Client: The target is the acetone carboxylase gamma subunit-like protein from Verminephrobacter eiseniae.

Target sequence: MKINMTEALAIDMDRCGWVCRKCGHEHGPAEQNYKQGLLVYARDPRQVHQAIIDPQQYAKTFAPQPEWVRIIEYYCPQCALLVEAEYLPPGHPPVHDMQFDLASLRALAARIQGAAQ

Starting minibinder: GFERILRRLRRFARRYADARNLALMAENQVENLRRKMRFFEEQLRAAGDDEDAREFVRAIYRYYVEKFREFLRKLRFFARVQERLLRRRRRRR

Predicted starting complex, target first:
Amino acid sequence: MKINMTEALAIDMDRCGWVCRKCGHEHGPAEQNYKQGLLVYARDPRQVHQAIIDPQQYAKTFAPQPEWVRIIEYYCPQCALLVEAEYLPPGHPPVHDMQFDLASLRALAARIQGAAQ
Amino acid sequence: GFERILRRLRRFARRYADARNLALMAENQVENLRRKMRFFEEQLRAAGDDEDAREFVRAIYRYYVEKFREFLRKLRFFARVQERLLRRRRRRR
């Protein structure tokens, strides 16, 4: 049984692993941060966010500073589907933002399958 | 609530470069959480009257609600700290 988590990710509850929804590539165990199985590209935030140049709204114009924030993009290594993007201080580890209670989810899935019999 | 905290951070960011970096990170985290919550709101609607599927989706949705509450507590703390710093600067003028 596959459970869709985002437009790009699913969990295979039988294998207990992360799966790409586009190409079926496995990104590793569901107990681990799915980002560990993805390609990582760190982008300069100045390429995405222009300097604020409206002097009527701001006393200064300034761009985001890459010394304070980086844009981290995560891609499926097989099909290059963008899975997630996050803004982090330089050196911050990937945020584990899908840390589910897998034992409870597996128990619920098993109960649903047993009731269908 | 949360939109008010974001508006405060955005106003603060208009005056300070460091605050803009914090606002960008906070806005991204809010948008990521909202996307995941909207995704599961759609899954809940798509489940119709299948109560087993709805229960499963609700369990995941509750996880994101808790993460959102945790994030709001951090933003409220930051907002209080920044307000104190602004008051100290006004007293020193």
């Amino acid at each position: 049984m596959k459970i869709n988590m985002t437009e790009a990710l699913a969990i295979d509850m039988d294998r207990c692993g992360w799966v790409c929804r586009k190409c079926g590539h496995e990104h590793g165990p569901a107990e681990q941060n799915y980002k560990q199985g993805l390609l990582v590209y760190a982008r300069d935030p100045r390429q995405v966010h222009q300097a604020i140049i409206d002097p009527q709204q701001y006393a200064k114009t300034f761009a985001p500073q890459p010394e304070w924030v980086r844009i981290i993009e995560y891609y499926c290594p097989q099909c290059a589907l963008l899975v997630e993007a996050e803004y982090l201080p330089p050196g911050h580890p990937p945020v584990h933002d899908m840390q589910f209670d897998l034992a409870s989810l597996r128990a619920l899935a098993a109960r649903i399958q047993g009731a269908a019999q | 609530g949360f939109e008010r905290i974001l508006r405060r951070l955005r106003r603060f960011a208009r005056r300070y470069a460091d605050a803009r970096n914090l606002a960008l990170m906070a806005e991204n985290q809010v948008e990521n959480l909202r996307r995941k919550m909207r995704f599961f709101e759609e899954q809940l609607r798509a489940a119709g009257d299948d109560e087993d599927a709805r229960e499963f989706v609700r369990a995941i949705y509750r996880y994101y609600v808790e993460k959102f509450r945790e994030f709001l507590r951090k933003l409220r703390f930051f907002a209080r700290v920044q307000e104190r710093l602004l008051r100290r600067r006004r007293r020193r003028r």

Consultant: All structures and binding effects here are computed predictions, not laboratory measurements.

Client: Does L24R make this binder a weaker binder of the target?

Consultant: Yes, far weaker in the prediction. L24, on the binder's first helix, rests against target H49, P64 and Y87. With arginine, no reliable binding arrangement emerges, perhaps because a long, charged side chain suits those rings poorly. The starting design remains the reference for comparison.

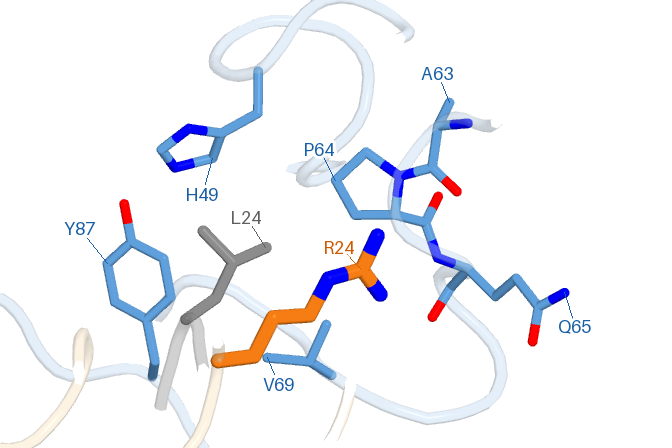
L24R laid onto the earlier pose near target H49, P64 and Y87, with the old side chain gray, the new one orange and target residues blue. These views use one predicted model apiece and draw its polar contacts as dashes; only those that persist from model to model count as bonds in the text.

Client: What's the binding outcome of F39W?

Consultant: A large predicted reduction. F39, further along that helix, lies across target N4, M5, T6 and E7. The tryptophan variant cannot be placed with confidence, so the larger ring may not fit. The reference stands.

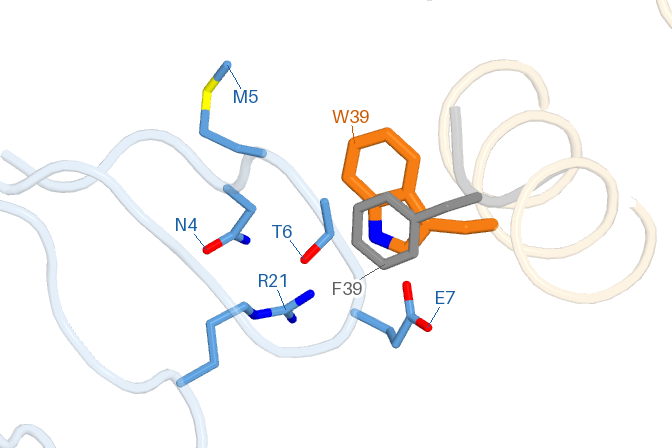
F39W beside target N4, M5, T6 and E7.

Client: Predict the consequence of R14Q for target engagement.

Consultant: Probably much stronger engagement. In the first helix, arginine leans on target Y58, whereas neutral glutamine only grazes K60 and F62. Elsewhere, binder Y64 gains a hydrogen bond to the target's M5 backbone, while binder K36 loses its salt bridge to D97. These contacts don't readily explain so large a gain. R14Q enters the reference.

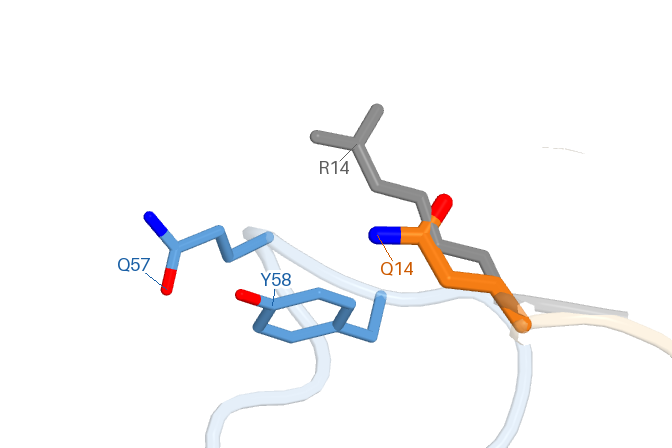
R14Q with target Q57 and Y58.

Client: Does R76E favour binding or disfavour it?

Consultant: Disfavours it, by prediction. Neither side chain at this second-helix position keeps contact with the target, yet the binder moves, and its D52 and E55 leave target I112 and L108. The charge reversal may act indirectly. We keep R76.

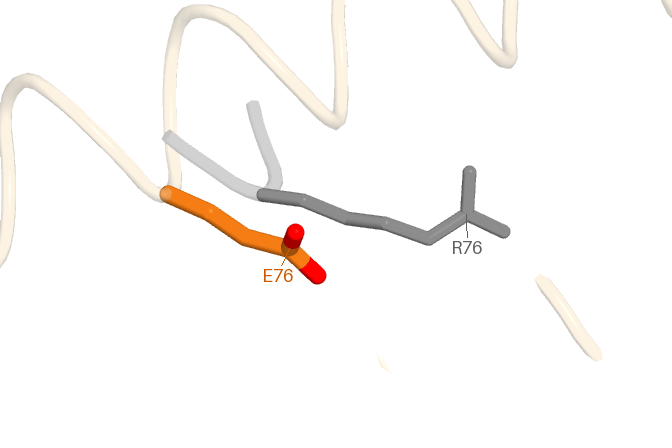
R76E, with the old binder laid onto the new pose and no target residue close enough to draw.

Client: Does F39H weaken binding?

Consultant: Yes, it is predicted to weaken it greatly. The reference's F39 touches target T6 and E7, while histidine yields no dependable complex. With both a larger ring and a smaller, more polar one faring badly, the site seems to need phenylalanine's size and hydrophobicity. F39 stays.

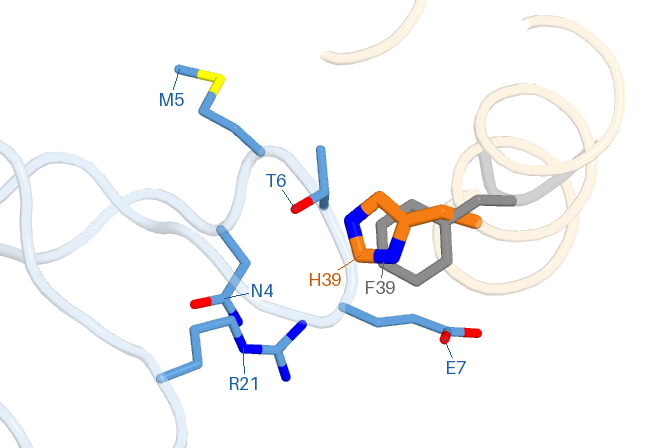
F39H near target N4, M5, T6 and E7.

Client: What does F40Q do to binding?

Consultant: It brings a predicted improvement. The first-helix phenylalanine sits against target N4 and M5, and glutamine hydrogen-bonds to their backbone instead. An amide plausibly suits the exposed backbone of this strand better than a ring does. Binder K36 also regains its salt bridge to D97. F40Q joins the reference.

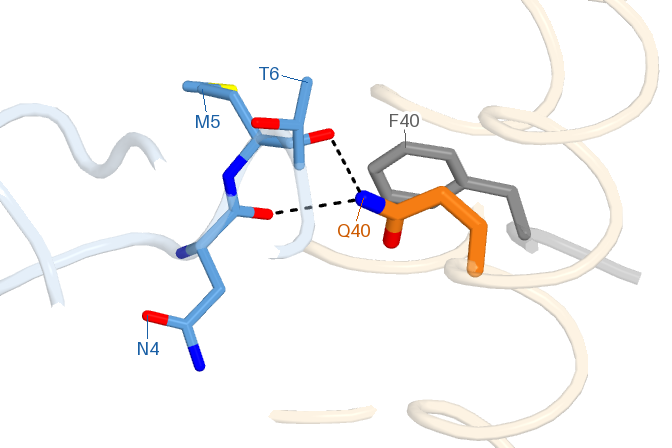
F40Q alongside target N4, M5 and T6.

Client: What would you predict for M25F together with I60E?

Consultant: Probably weaker engagement. In the first helix, phenylalanine keeps methionine's contacts with target L88 and P89 but trades V69 and Y87 for H92 and V95. In the second, glutamate still meets target M5 and F100 but loses L105, and the binder repositions. A charge in that hydrophobic patch may be costly, but the pair doesn't isolate either edit. Neither is kept.

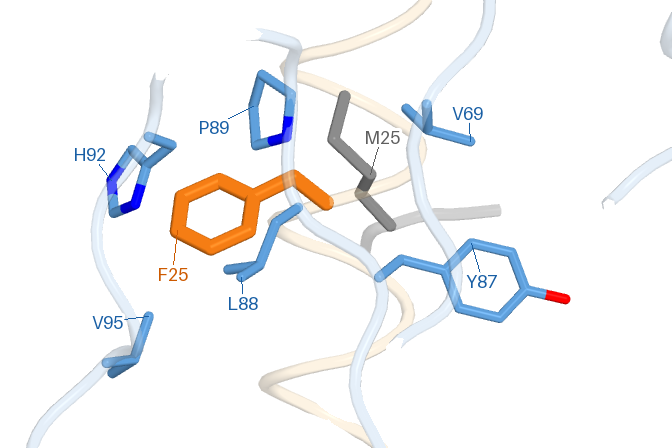
M25F among target V69, Y87, L88, P89, H92 and V95.

Client: Does R20Y favour binding or disfavour it?

Consultant: Neither, the prediction suggests. Both first-helix side chains touch target I52, and tyrosine also reaches A63 and P64. The extra contact brings no evident benefit, so R20 remains.

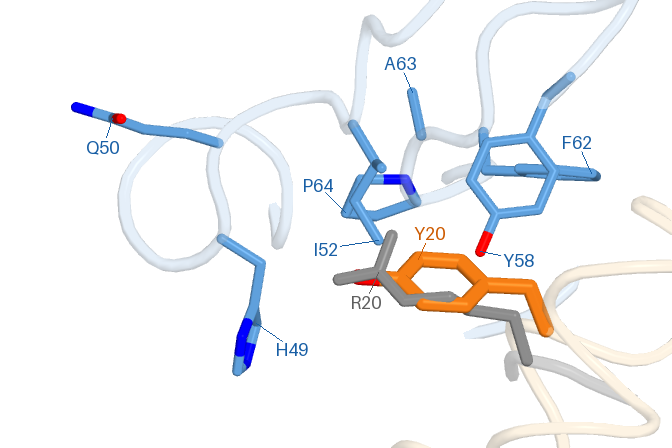
R20Y near target I52, A63 and P64.

Client: Does I60K make this a weaker binder?

Consultant: Yes, predicted binding is far weaker. Isoleucine nestles against target M5, F100 and L105; lysine retains only F100, and the binder settles differently. Together with the glutamate variant, this suggests that the patch wants an uncharged, hydrophobic partner. The reference keeps I60.

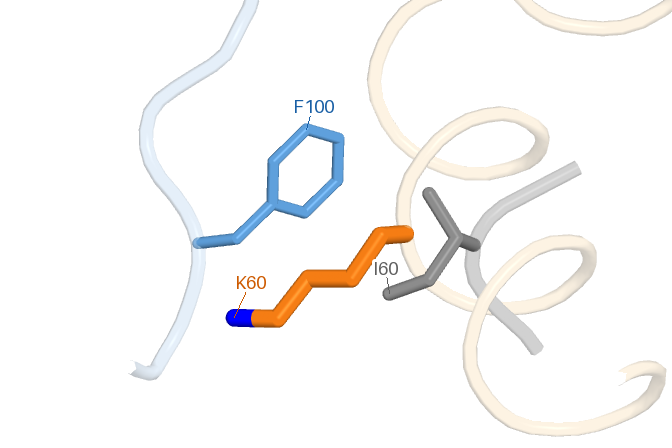
I60K beside target F100, with the old binder laid onto the new pose.

Client: What's the binding outcome of D18I with F56V?

Consultant: A predicted improvement. In the first helix, D18 brushes target W68, while isoleucine makes no lasting contact. In the second, F56 spans target M1, I3, L105, L108, A109 and I112, while valine keeps just I3 and L108. The binder shifts: its L24 leaves H49, P64 and Y87, its R20 meets W68, and its N21 bonds to the E67 backbone. Less bulk or the lost charge may permit a better fit, but neither edit can be credited alone. Both enter the reference.

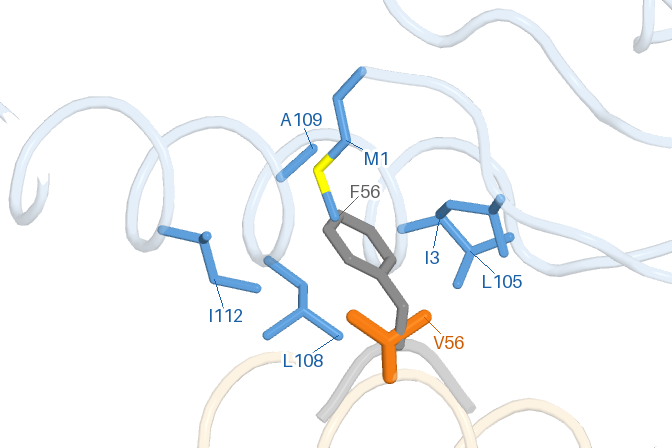
F56V with target M1, I3, L105, L108, A109 and I112.

Client: Predict how D52E affects engagement.

Consultant: It probably weakens it. Either acid at this second-helix position touches target I112, but with the longer glutamate the binder moves, giving up the recent contacts with W68 and E67. The local contact doesn't explain why. D52 stays.

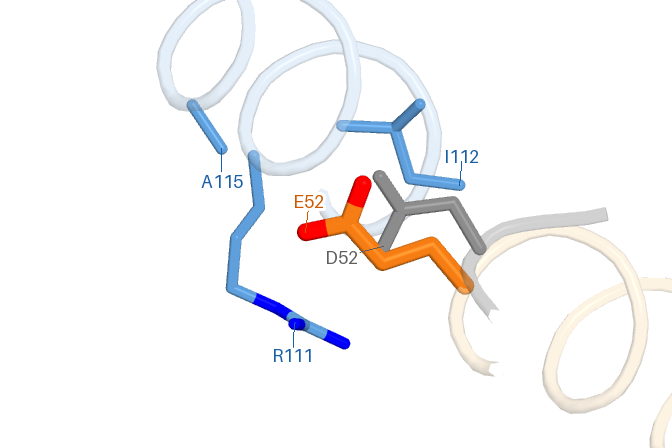
D52E near target R111, I112 and A115.

Client: Is E55A favourable or unfavourable?

Consultant: Neither, as modelled. E55, on the second helix, lies against target L108 and forms a salt bridge with R111. Alanine only skims L108, but binder D52 takes over the bridge, which may compensate. The reference is unchanged.

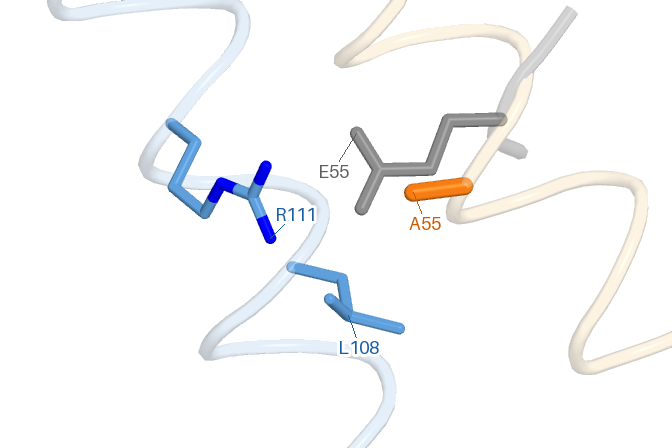
E55A beside target L108 and R111.

Client: Do R10L and A53R together weaken binding?

Consultant: No, predicted binding is about the same. Neither original residue holds on to the target. The first-helix leucine grazes target A63 and P64, and the second-helix arginine grazes M1, K2 and I112. Such glancing contacts seem to add little, and neither edit is kept.

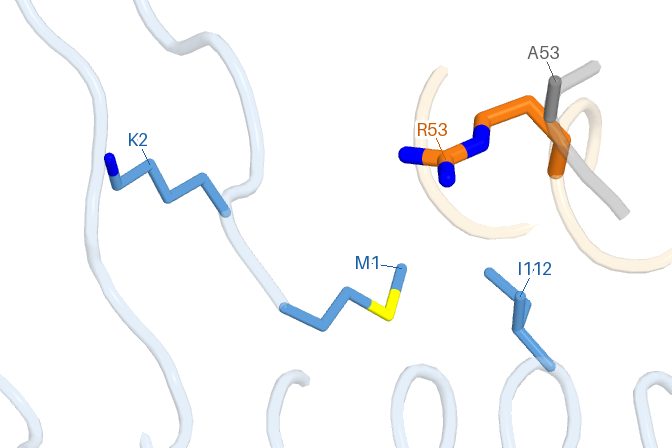
A53R near target M1, K2 and I112.

Client: What comes of K36L with E55D?

Consultant: A large reduction in predicted binding. K36, on the first helix, touches target T6 and M98 and forms salt bridges with E84 and D97, while binder E55 pairs with R111. The variant has no credible placement. Since position 55 tolerates alanine, losing the lysine is the likelier cause, though aspartate could contribute. Both edits are dropped.

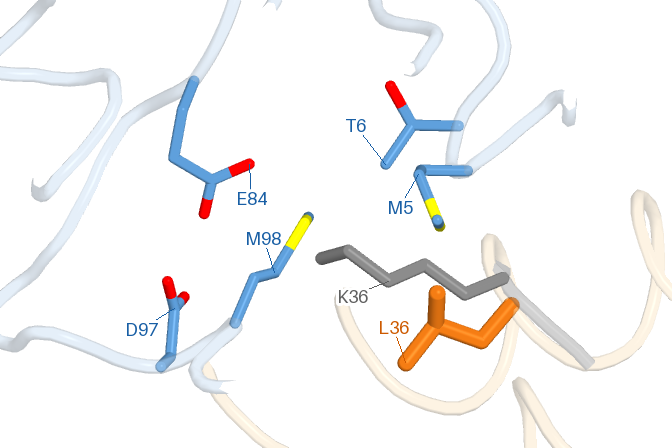
K36L among target T6, E84, D97 and M98.

Client: What do you expect from R35A?

Consultant: Probably no change in engagement. Alanine removes a salt bridge from the first helix to target E84. That bridge appears dispensable, perhaps because neighbouring binder K36 also pairs with E84. With no gain, R35 remains.

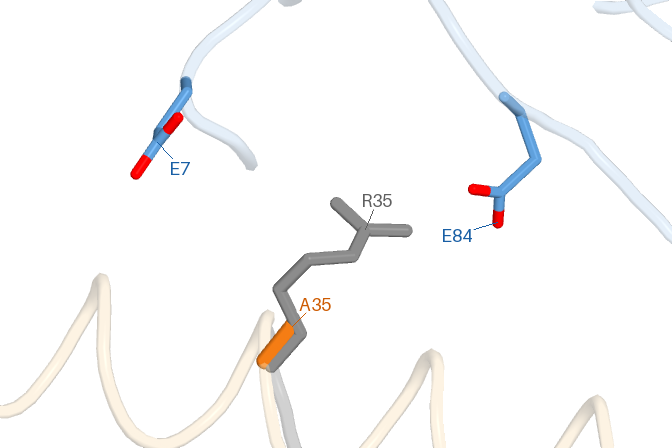
R35A with target E7 and E84.

Client: Do K36V and Y63A together favour binding or disfavour it?

Consultant: They strongly disfavour it in the prediction. Valine loses the lysine's contacts, salt bridges included. Y63, on the second helix, lies along target M98, Q99 and F100 and hydrogen-bonds to the Q99 backbone; alanine keeps only F100. The binder also changes position. Either loss could be responsible, and the reference stands.

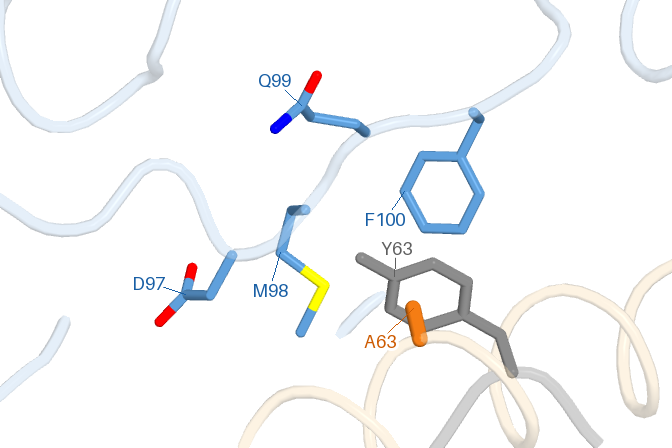
Y63A beside target M98, Q99 and F100.

Client: Does M25S make the binder weaker?

Consultant: No, computed binding is essentially unchanged. Methionine touches target Y87, P89, H92 and V95, while serine hydrogen-bonds to the Y87 backbone. That bond may offset the lost packing. M25 is retained.

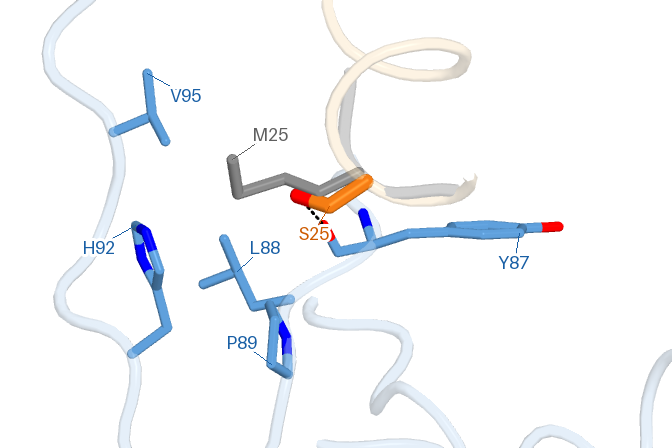
M25S near target Y87, P89, H92 and V95.

Client: Which design is best overall?

Consultant: The one carrying R14Q, D18I, F40Q and F56V. It is predicted to bind far better than the start, with a confidently modelled interface.

Final sequence: GFERILRRLRRFAQRYAIARNLALMAENQVENLRRKMRFQEEQLRAAGDDEDAREVVRAIYRYYVEKFREFLRKLRFFARVQERLLRRRRRRR

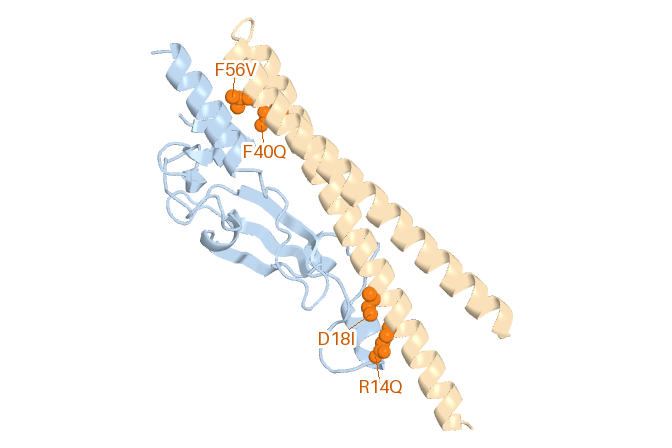
The final complex, with the target pale blue, the binder pale orange and side chains that differ from the start as orange spheres.

Client: What does this target want from a binder?

Consultant: Along the target's N4 to E7 stretch, the predictions favour phenylalanine at binder position 39 and a backbone-bonding glutamine at 40. They favour hydrophobic I60 against target M5, F100 and L105. They also support K36 between target E84 and D97, and Y63 along M98 to F100, though these are changed only in paired edits. Glutamine is preferred to arginine at binder position 14, as is the pairing of I18 with a small hydrophobic V56.

Binder positions 20, 25, 35 and 55 each tolerate a quite different side chain. The predictions argue against tryptophan or histidine at 39, charge at 60, arginine at 24 in the starting pose, and glutamate at 52 or 76. Extra contacts alone do not ensure better predicted binding.